The target is a SAM-dependent MTase TRM10-type domain-containing protein from Thermoprotei: MNKKRGIKIIVENLEESISKWLYIEYKNLARLVGKENVLFTNIKGEYEYRCMKKITDNVFKESISSLTFKESRLIVLDPDACEPLKTTDFTGDTIVLIGGIMGDFPPKHRTRLEISSKIKNENFKEVIFRNLGSGQFPIDMAGLVALMVFNGTELEKIDIIYGLEIEVGKNNSIYLPYAYPLIEGKPAISEEEIEYLKKRIIEDEINLIINQG

The starting design is a 72-residue minibinder: MEVDIDDLVEKLLGVQKRLVQYYKGDPKSQKNLFRQLIRTTLRRMGVPESQVEATVDELIEAMKKKPGYRPN

The two are predicted to dock like this:
Amino acid sequence: MNKKRGIKIIVENLEESISKWLYIEYKNLARLVGKENVLFTNIKGEYEYRCMKKITDNVFKESISSLTFKESRLIVLDPDACEPLKTTDFTGDTIVLIGGIMGDFPPKHRTRLEISSKIKNENFKEVIFRNLGSGQFPIDMAGLVALMVFNGTELEKIDIIYGLEIEVGKNNSIYLPYAYPLIEGKPAISEEEIEYLKKRIIEDEINLIINQG
Amino acid sequence: MEVDIDDLVEKLLGVQKRLVQYYKGDPKSQKNLFRQLIRTTLRRMGVPESQVEATVDELIEAMKKKPGYRPN
Repeated sequence: MNKKRGIKIIVENLEESISKWLYIEYKNLARLVGKENVLFTNIKGEYEYRCMKKITDNVFKESISSLTFKESRLIVLDPDACEPLKTTDFTGDTIVLIGGIMGDFPPKHRTRLEISSKIKNENFKEVIFRNLGSGQFPIDMAGLVALMVFNGTELEKIDIIYGLEIEVGKNNSIYLPYAYPLIEGKPAISEEEIEYLKKRIIEDEINLIINQG
Repeated sequence: MEVDIDDLVEKLLGVQKRLVQYYKGDPKSQKNLFRQLIRTTLRRMGVPESQVEATVDELIEAMKKKPGYRPN
């Protein structure tokens, strides 16, 4: 008996430019779900396109609004959706859509405003909307949760930490007000993201000021 | 070479919002973190060391007067 194919995820990029922080999350998403299983859409800048091609070959300048997957169910991850993602949602040829946007806190409902208006039902076999519970997941964590549900773990069975504190030195920490699944008791945030936050984000901000960005 | 104070203030306000959103610590530690960011920026822009602290103070005072506090 053949195993099911890997999860298929589309990330519709919603940022005008792709920050190093966002790029790290895009890269980690591709690592977690398999780079052949993720498609990045709406990558409009030539520089961003070339950088994203280093992650995967599946990089598209076109928005999801211009793409057609007639035989696929589309699951749109939307915090404002009424129903949580369920293992039974993955029927047939299914694609998960994630908005590629750095989260706001408090949330500003940008997924609903930025993604839902772009979805053309006639371009898919079926379109449904699902939430991932009460927390706001970073992009790579939303993909990891979707993968876990795809593999048979119900969302309510996934251990999730709400709010992550990263110690960065003398009396200082970084607080990420987002949801992170726990894997073997540890938040699934990548080591590269932790290192970036600890060591390089301030340096990158300084360089943006000096170089006018 | 002349530093564009108004341009730098605007960039620093954006940086402050992003960093304050995520960095936790007592108010003194947060203030010190942001002041150190400004110092490092000024040093790399070539501001003489003798002028760094005064320029930091000038920038912070100018930031306090910017929009969101008195937008008109």

The target site includes a helix bearing I201, I202, E205, I206, I209 and I210, a strand running from N172 to L176, and the nearby W21, E25, M102 and Y178. All structures and binding effects here are model predictions, and experiments might disagree. Each variant is built on and compared with the template, the best design so far.

## Variant 1

V15S and V20A alter the binder's first helix. The starting design has no reliable pose, so neither valine has assignable contacts. The pair is predicted to improve binding and enters the template. S15 hydrogen-bonds to target E205 and rests against I209, while A20 makes no lasting contact. The new hydroxyl may help position the helix, though the edits are not tested separately.

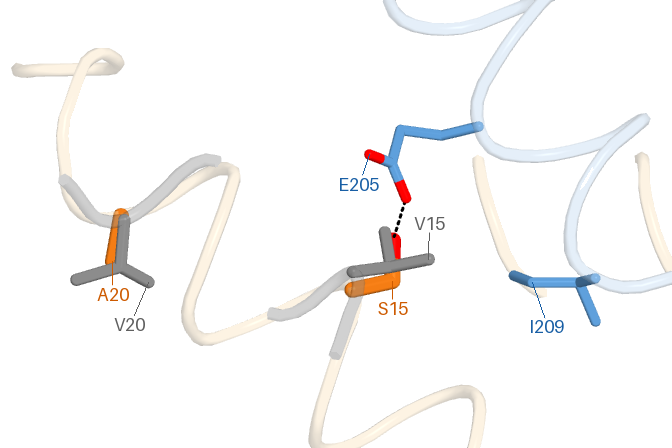
V15S and V20A are shown with target E205 and I209, with old side chains gray, new ones orange and target residues blue. Dashes in these pictures mark polar contacts in a single prediction; some don't hold up in repeat predictions, and the text doesn't count them.

## Variant 2

R18M in helix 1 accompanies R44P and M45V in helix 2. R18 forms a salt bridge with target E205. R44 pairs with target E203 and contacts I206, N207 and I210, which binder M45 grazes. The modelled interaction gets much weaker, and no reliable pose remains. Lost charge pairing or a proline-distorted helix could be responsible.

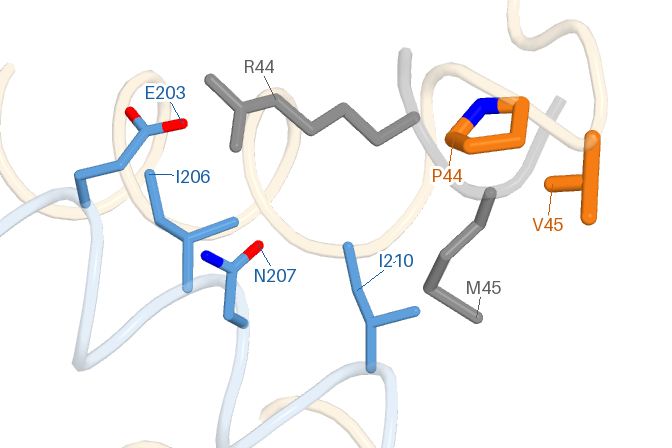
R44P and M45V are overlaid on the template pose beside target E203, I206 and I210.

## Variant 3

Y22K replaces a helix 1 tyrosine that lies against target W21, L176 and P177 and hydrogen-bonds to Y175 and Y178. N32S changes a noncontacting residue in helix 2. The variant is predicted to bind far more weakly and cannot be placed with confidence. Lysine may be a poor match for this largely nonpolar patch.

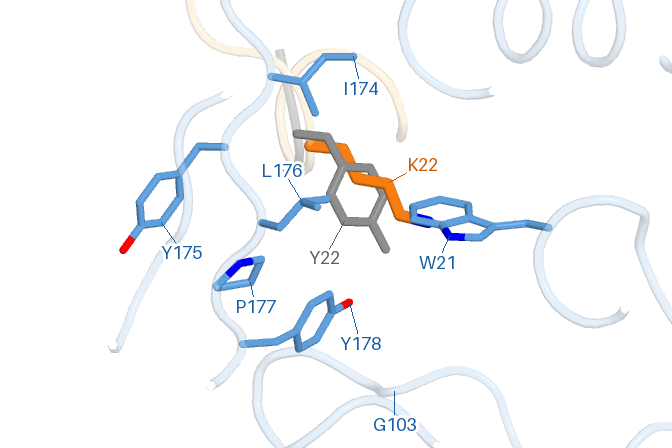
Y22K is overlaid on the template pose near target W21, L176 and Y178.

## Variant 4

Y22V replaces the same ring, while Q21I changes its neighbor, which brushes target F105 and Y175. These edits are predicted to impair binding, and the pose becomes uncertain. Both new residues are beta-branched and may unsettle the end of helix 1.

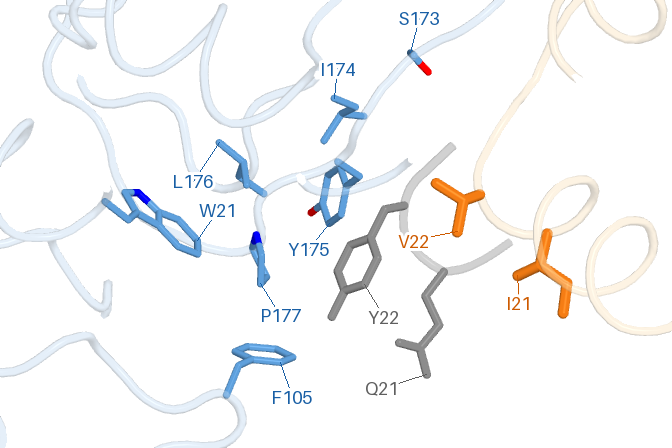
Y22V and Q21I appear with target W21, F105 and Y175.

## Variant 5

Y23H changes a loop residue touching target V168, I174, I201 and I202. T41V alters a helix 2 contact with target I209 and I210, and R44E reverses the charge facing target E203. The modelled interaction gets weaker, with no dependable pose. Histidine may cover the hydrophobic patch poorly, and the two glutamates may repel.

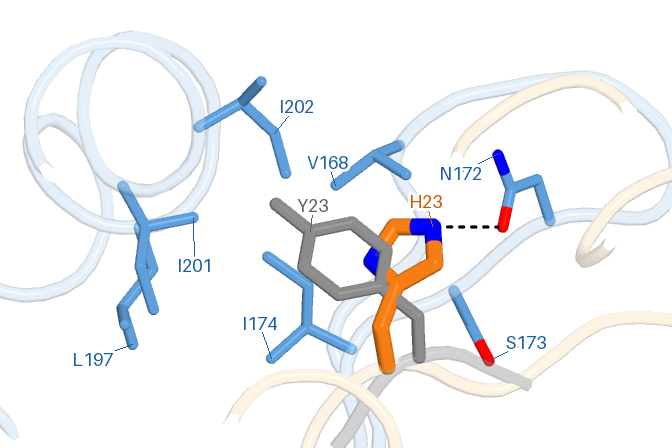
Y23H is shown with target V168, I174, I201 and I202.

## Variant 6

R18I replaces the partner of target E205, Y22D the ring against target W21, and T40A a helix 2 contact with target I206. Predicted binding is much weaker, and the binder has no clear placement. Losing a salt bridge while putting a carboxylate near nonpolar groups is a plausible cause.

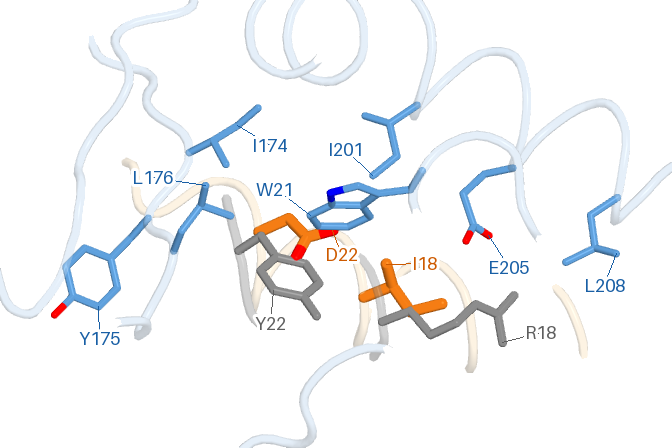
Y22D and R18I are overlaid on the template pose with target W21, L176 and E205.

## Variant 7

Q21L, Y23F and K24S span the end of helix 1 and the following loop. Q21 skims the target, Y23 covers the patch around target I174, and K24 lies against target Y175 while bonding backbone to backbone with S173. Together the edits are predicted to impair binding severely. Without a trustworthy pose, the contacts cannot identify the cause.

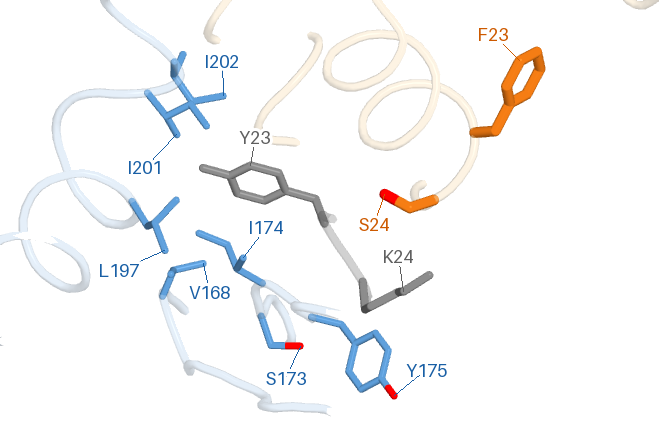
Y23F and K24S are overlaid on the template pose near target S173, I174 and Y175.

## Variant 8

Y22S removes the ring against target W21 and L176, and Y23F takes the hydroxyl from the ring against target I174 and I201. The modelled interaction gets much stronger, and this variant becomes the template.

The pose shifts. S22 only brushes the target, while F23 meets target W21, I174 and I201. Binder K24 leaves target S173 and Y175 to lie against W21 and M102 and form a salt bridge with E25. Binder L19 loses contact with target I202. A small residue at 22 may give F23 and K24 room to reach the tryptophan. Y23F also occurs in variant 7, so any benefit probably depends on its neighbors.

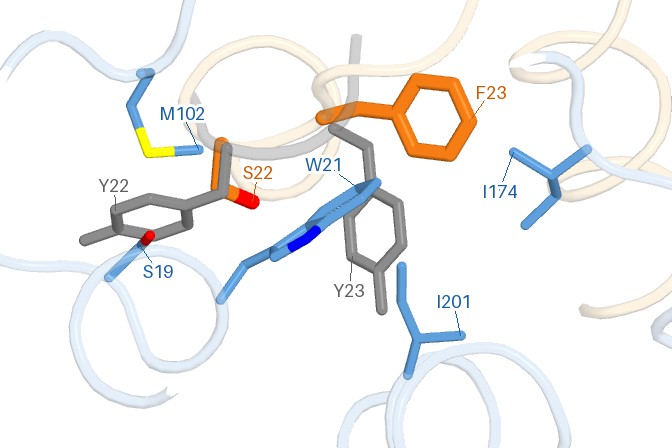
Y22S and Y23F appear with target W21, I174 and I201, the old binder overlaid on the new pose.

## Variant 9

S15A removes the hydroxyl bonded to target E205, F23L replaces the ring against target W21, I174 and I201, and L37V shortens a helix 2 contact with target E205 and I206. This variant is predicted to bind much more weakly.

A15 touches target E205 and I209 without a hydrogen bond, L23 misses target I174, and V37 hardly reaches the target helix. Binder D26 also loses its backbone bond to target Y175, and binder S29 and Q36 lose packing contacts. The smaller side chains seem to loosen the whole interface.

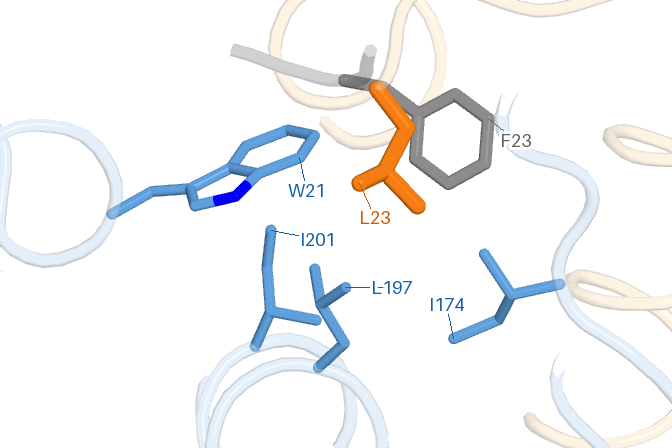
F23L is shown with target W21, I174 and I201.

## Variant 10

K24F replaces the lysine paired with target E25. In helix 2, L33F changes the leucine against target I174, I201 and I202, and L37M the one against target E205 and I206. The modelled interaction weakens sharply, leaving no convincing pose. The lost salt bridge and crowding at position 33 could both contribute.

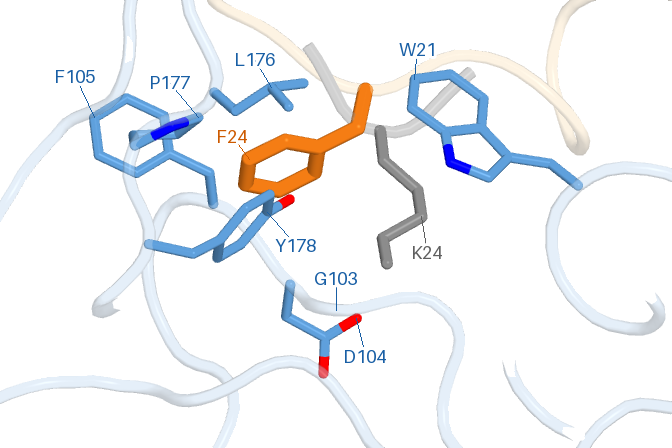
K24F is overlaid on the template pose beside target W21 and Y178.

## Variant 11

L8R changes a helix 1 leucine that grazes target I209. R44N shortens the arginine contacting target E203, I206 and I210. The pair is predicted to impair binding greatly, and placement becomes uncertain. A charge at position 8 might disturb the binder's own packing, but this variant cannot separate the edits.

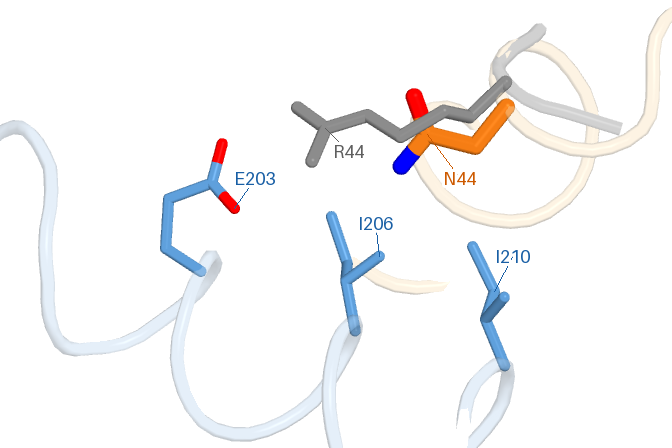
R44N is overlaid on the template pose near target E203, I206 and I210.

## Variant 12

L33V and L37E change the leucines lying against target I201 and I206, respectively. The variant is predicted to bind far more weakly and lacks a reliable pose. Valine probably falls short of the isoleucines, while glutamate brings a like charge toward target E205.

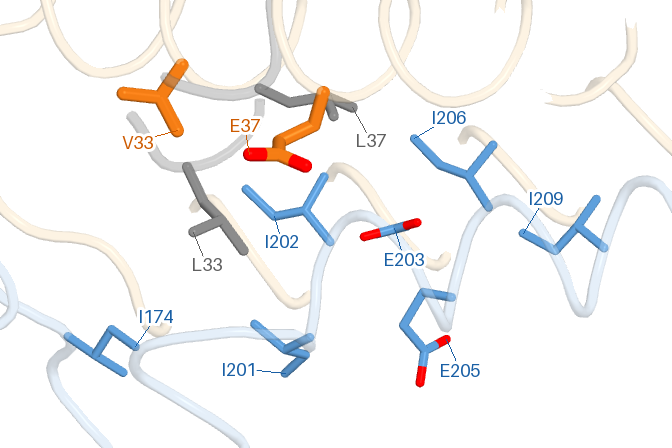
L33V and L37E appear with target I201, I202, E205 and I206.

## Variant 13

L33M and L37M put methionine at the same contacts with the target helix. The modelled interaction gets much weaker, with no settled pose. Since methionine is also hydrophobic, leucine's branched shape likely matters at one or both positions.

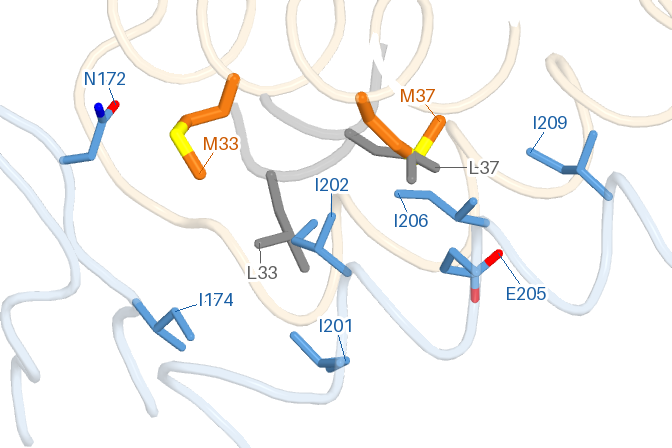
L33M and L37M are shown with target I174, I201, I202 and I206.

## Variant 14

F23L replaces the loop's ring against target W21, I174 and I201. D26A trims a residue that touches target Y175 and bonds to its backbone. A large loss of binding is predicted, and the pose is unresolved. Alanine can still make backbone bonds, so lost packing or an altered loop shape seems the likelier cause.

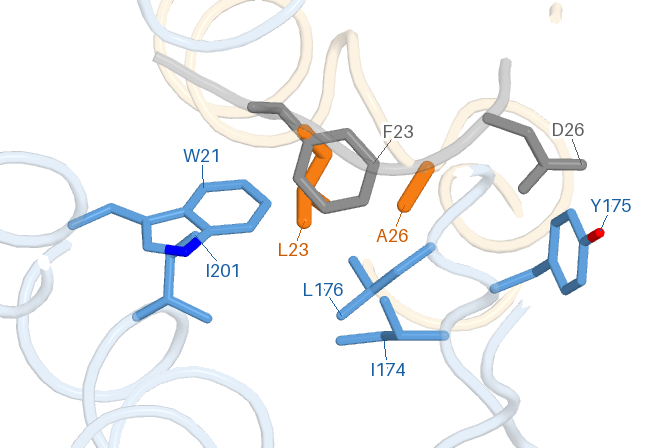
F23L and D26A appear with target W21, I174 and Y175.

## Variant 15

S22H and G25L enlarge residues that lightly touch target W21, with G25 also skirting the target strand. L33V shortens the contact with target I174, I201 and I202. The edits are predicted to impair binding heavily, and no clear pose emerges. The loop may lack room for added bulk, although L33V could also account for the loss.

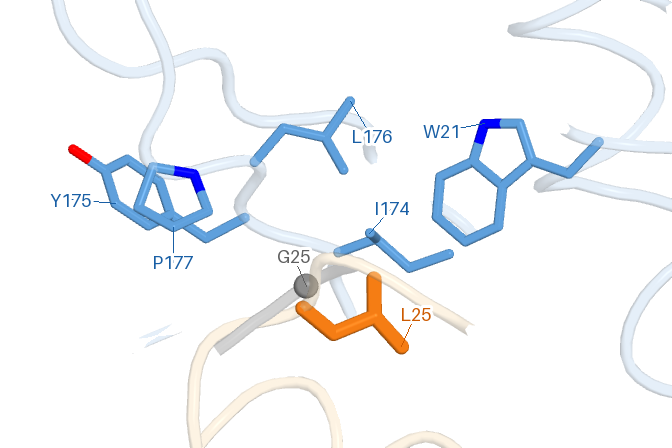
G25L is shown with target W21 and I174 through P177.

## Variant 16

G14A in helix 1 and Q30L in helix 2 change residues without stable target contacts. T41V replaces a threonine that just reaches target I206 and I209. The variant is predicted to bind more tightly and becomes the template.

V41 now rests against target I209, as do binder S15 and L37, while A14 and L30 stay off the interface. Replacing a hydroxyl with a methyl suits an isoleucine neighbor, and the other edits may steady the helices. None can be credited alone, and T41V also appears in the less favorable variant 5.

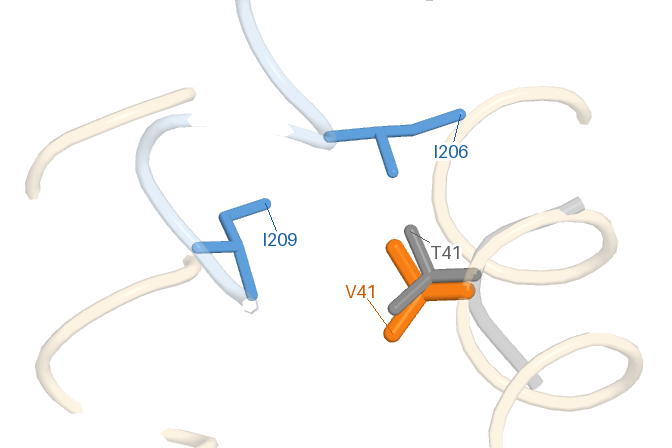
T41V appears beside target I206 and I209.

## Variant 17

Q36N shortens a helix 2 residue touching target I202. E58Q in helix 3 and N72L at the chain's end alter noncontacting positions. Predicted binding is about the same, so the template stays. N36 still meets target I202 and the other two remain uninvolved, which probably explains the tolerance.

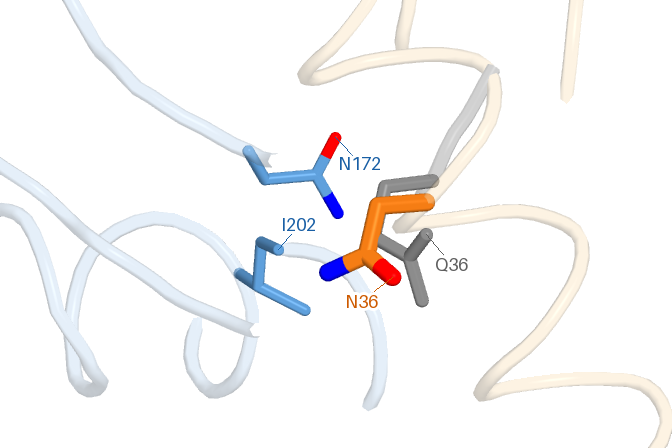
Q36N is shown with target N172 and I202.

## Variant 18

Q36N, at the contact with target I202, now accompanies R44N, which replaces an arginine lying along target I206 and I210. The modelled interaction is essentially unchanged, and neither edit is kept. N36 hydrogen-bonds to target N172, and N44 still touches target I210. Arginine thus appears dispensable here, which casts suspicion on L8R in variant 11, although R44 made a salt bridge in that earlier template.

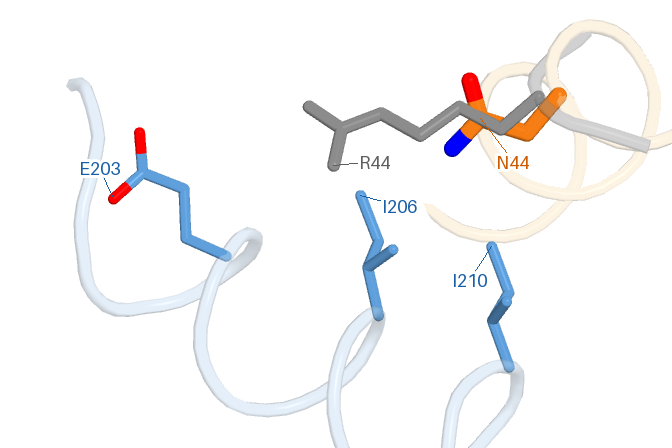
R44N appears with target E203, I206 and I210.

## What the target wants

The best design is variant 16, which carries G14A, V15S, V20A, Y22S, Y23F, Q30L and T41V and is predicted to bind far more tightly than the start: MEVDIDDLVEKLLASQKRLAQSFKGDPKSLKNLFRQLIRTVLRRMGVPESQVEATVDELIEAMKKKPGYRPN

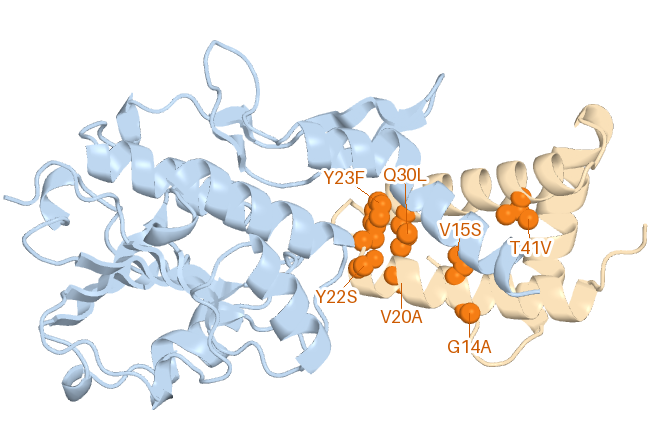
The final complex shows the target in pale blue and the binder in pale orange, with side chains that differ from the start as orange spheres.

The predictions favor a largely nonpolar face on helix 2, with L33 against target I201 and I202, L37 against target I206 and I209, and V41 against target I209. Helix 1 supplies polar partners: S15 and R18 engage target E205, and K11 hydrogen-bonds to the backbone of target I209. Between the helices, the favored arrangement is a small residue at 22, phenylalanine at 23 against target W21, I174 and I201, lysine at 24 paired with target E25, and the D26 backbone bonded to target Y175.

Binder positions 36 and 44 tolerate asparagine. Judging from combined edits, the predictions disfavor reshaping the leucines at 33 and 37, removing the ring at 23, adding bulk at 22 and 25, and giving up the positive charges at 18 and 24.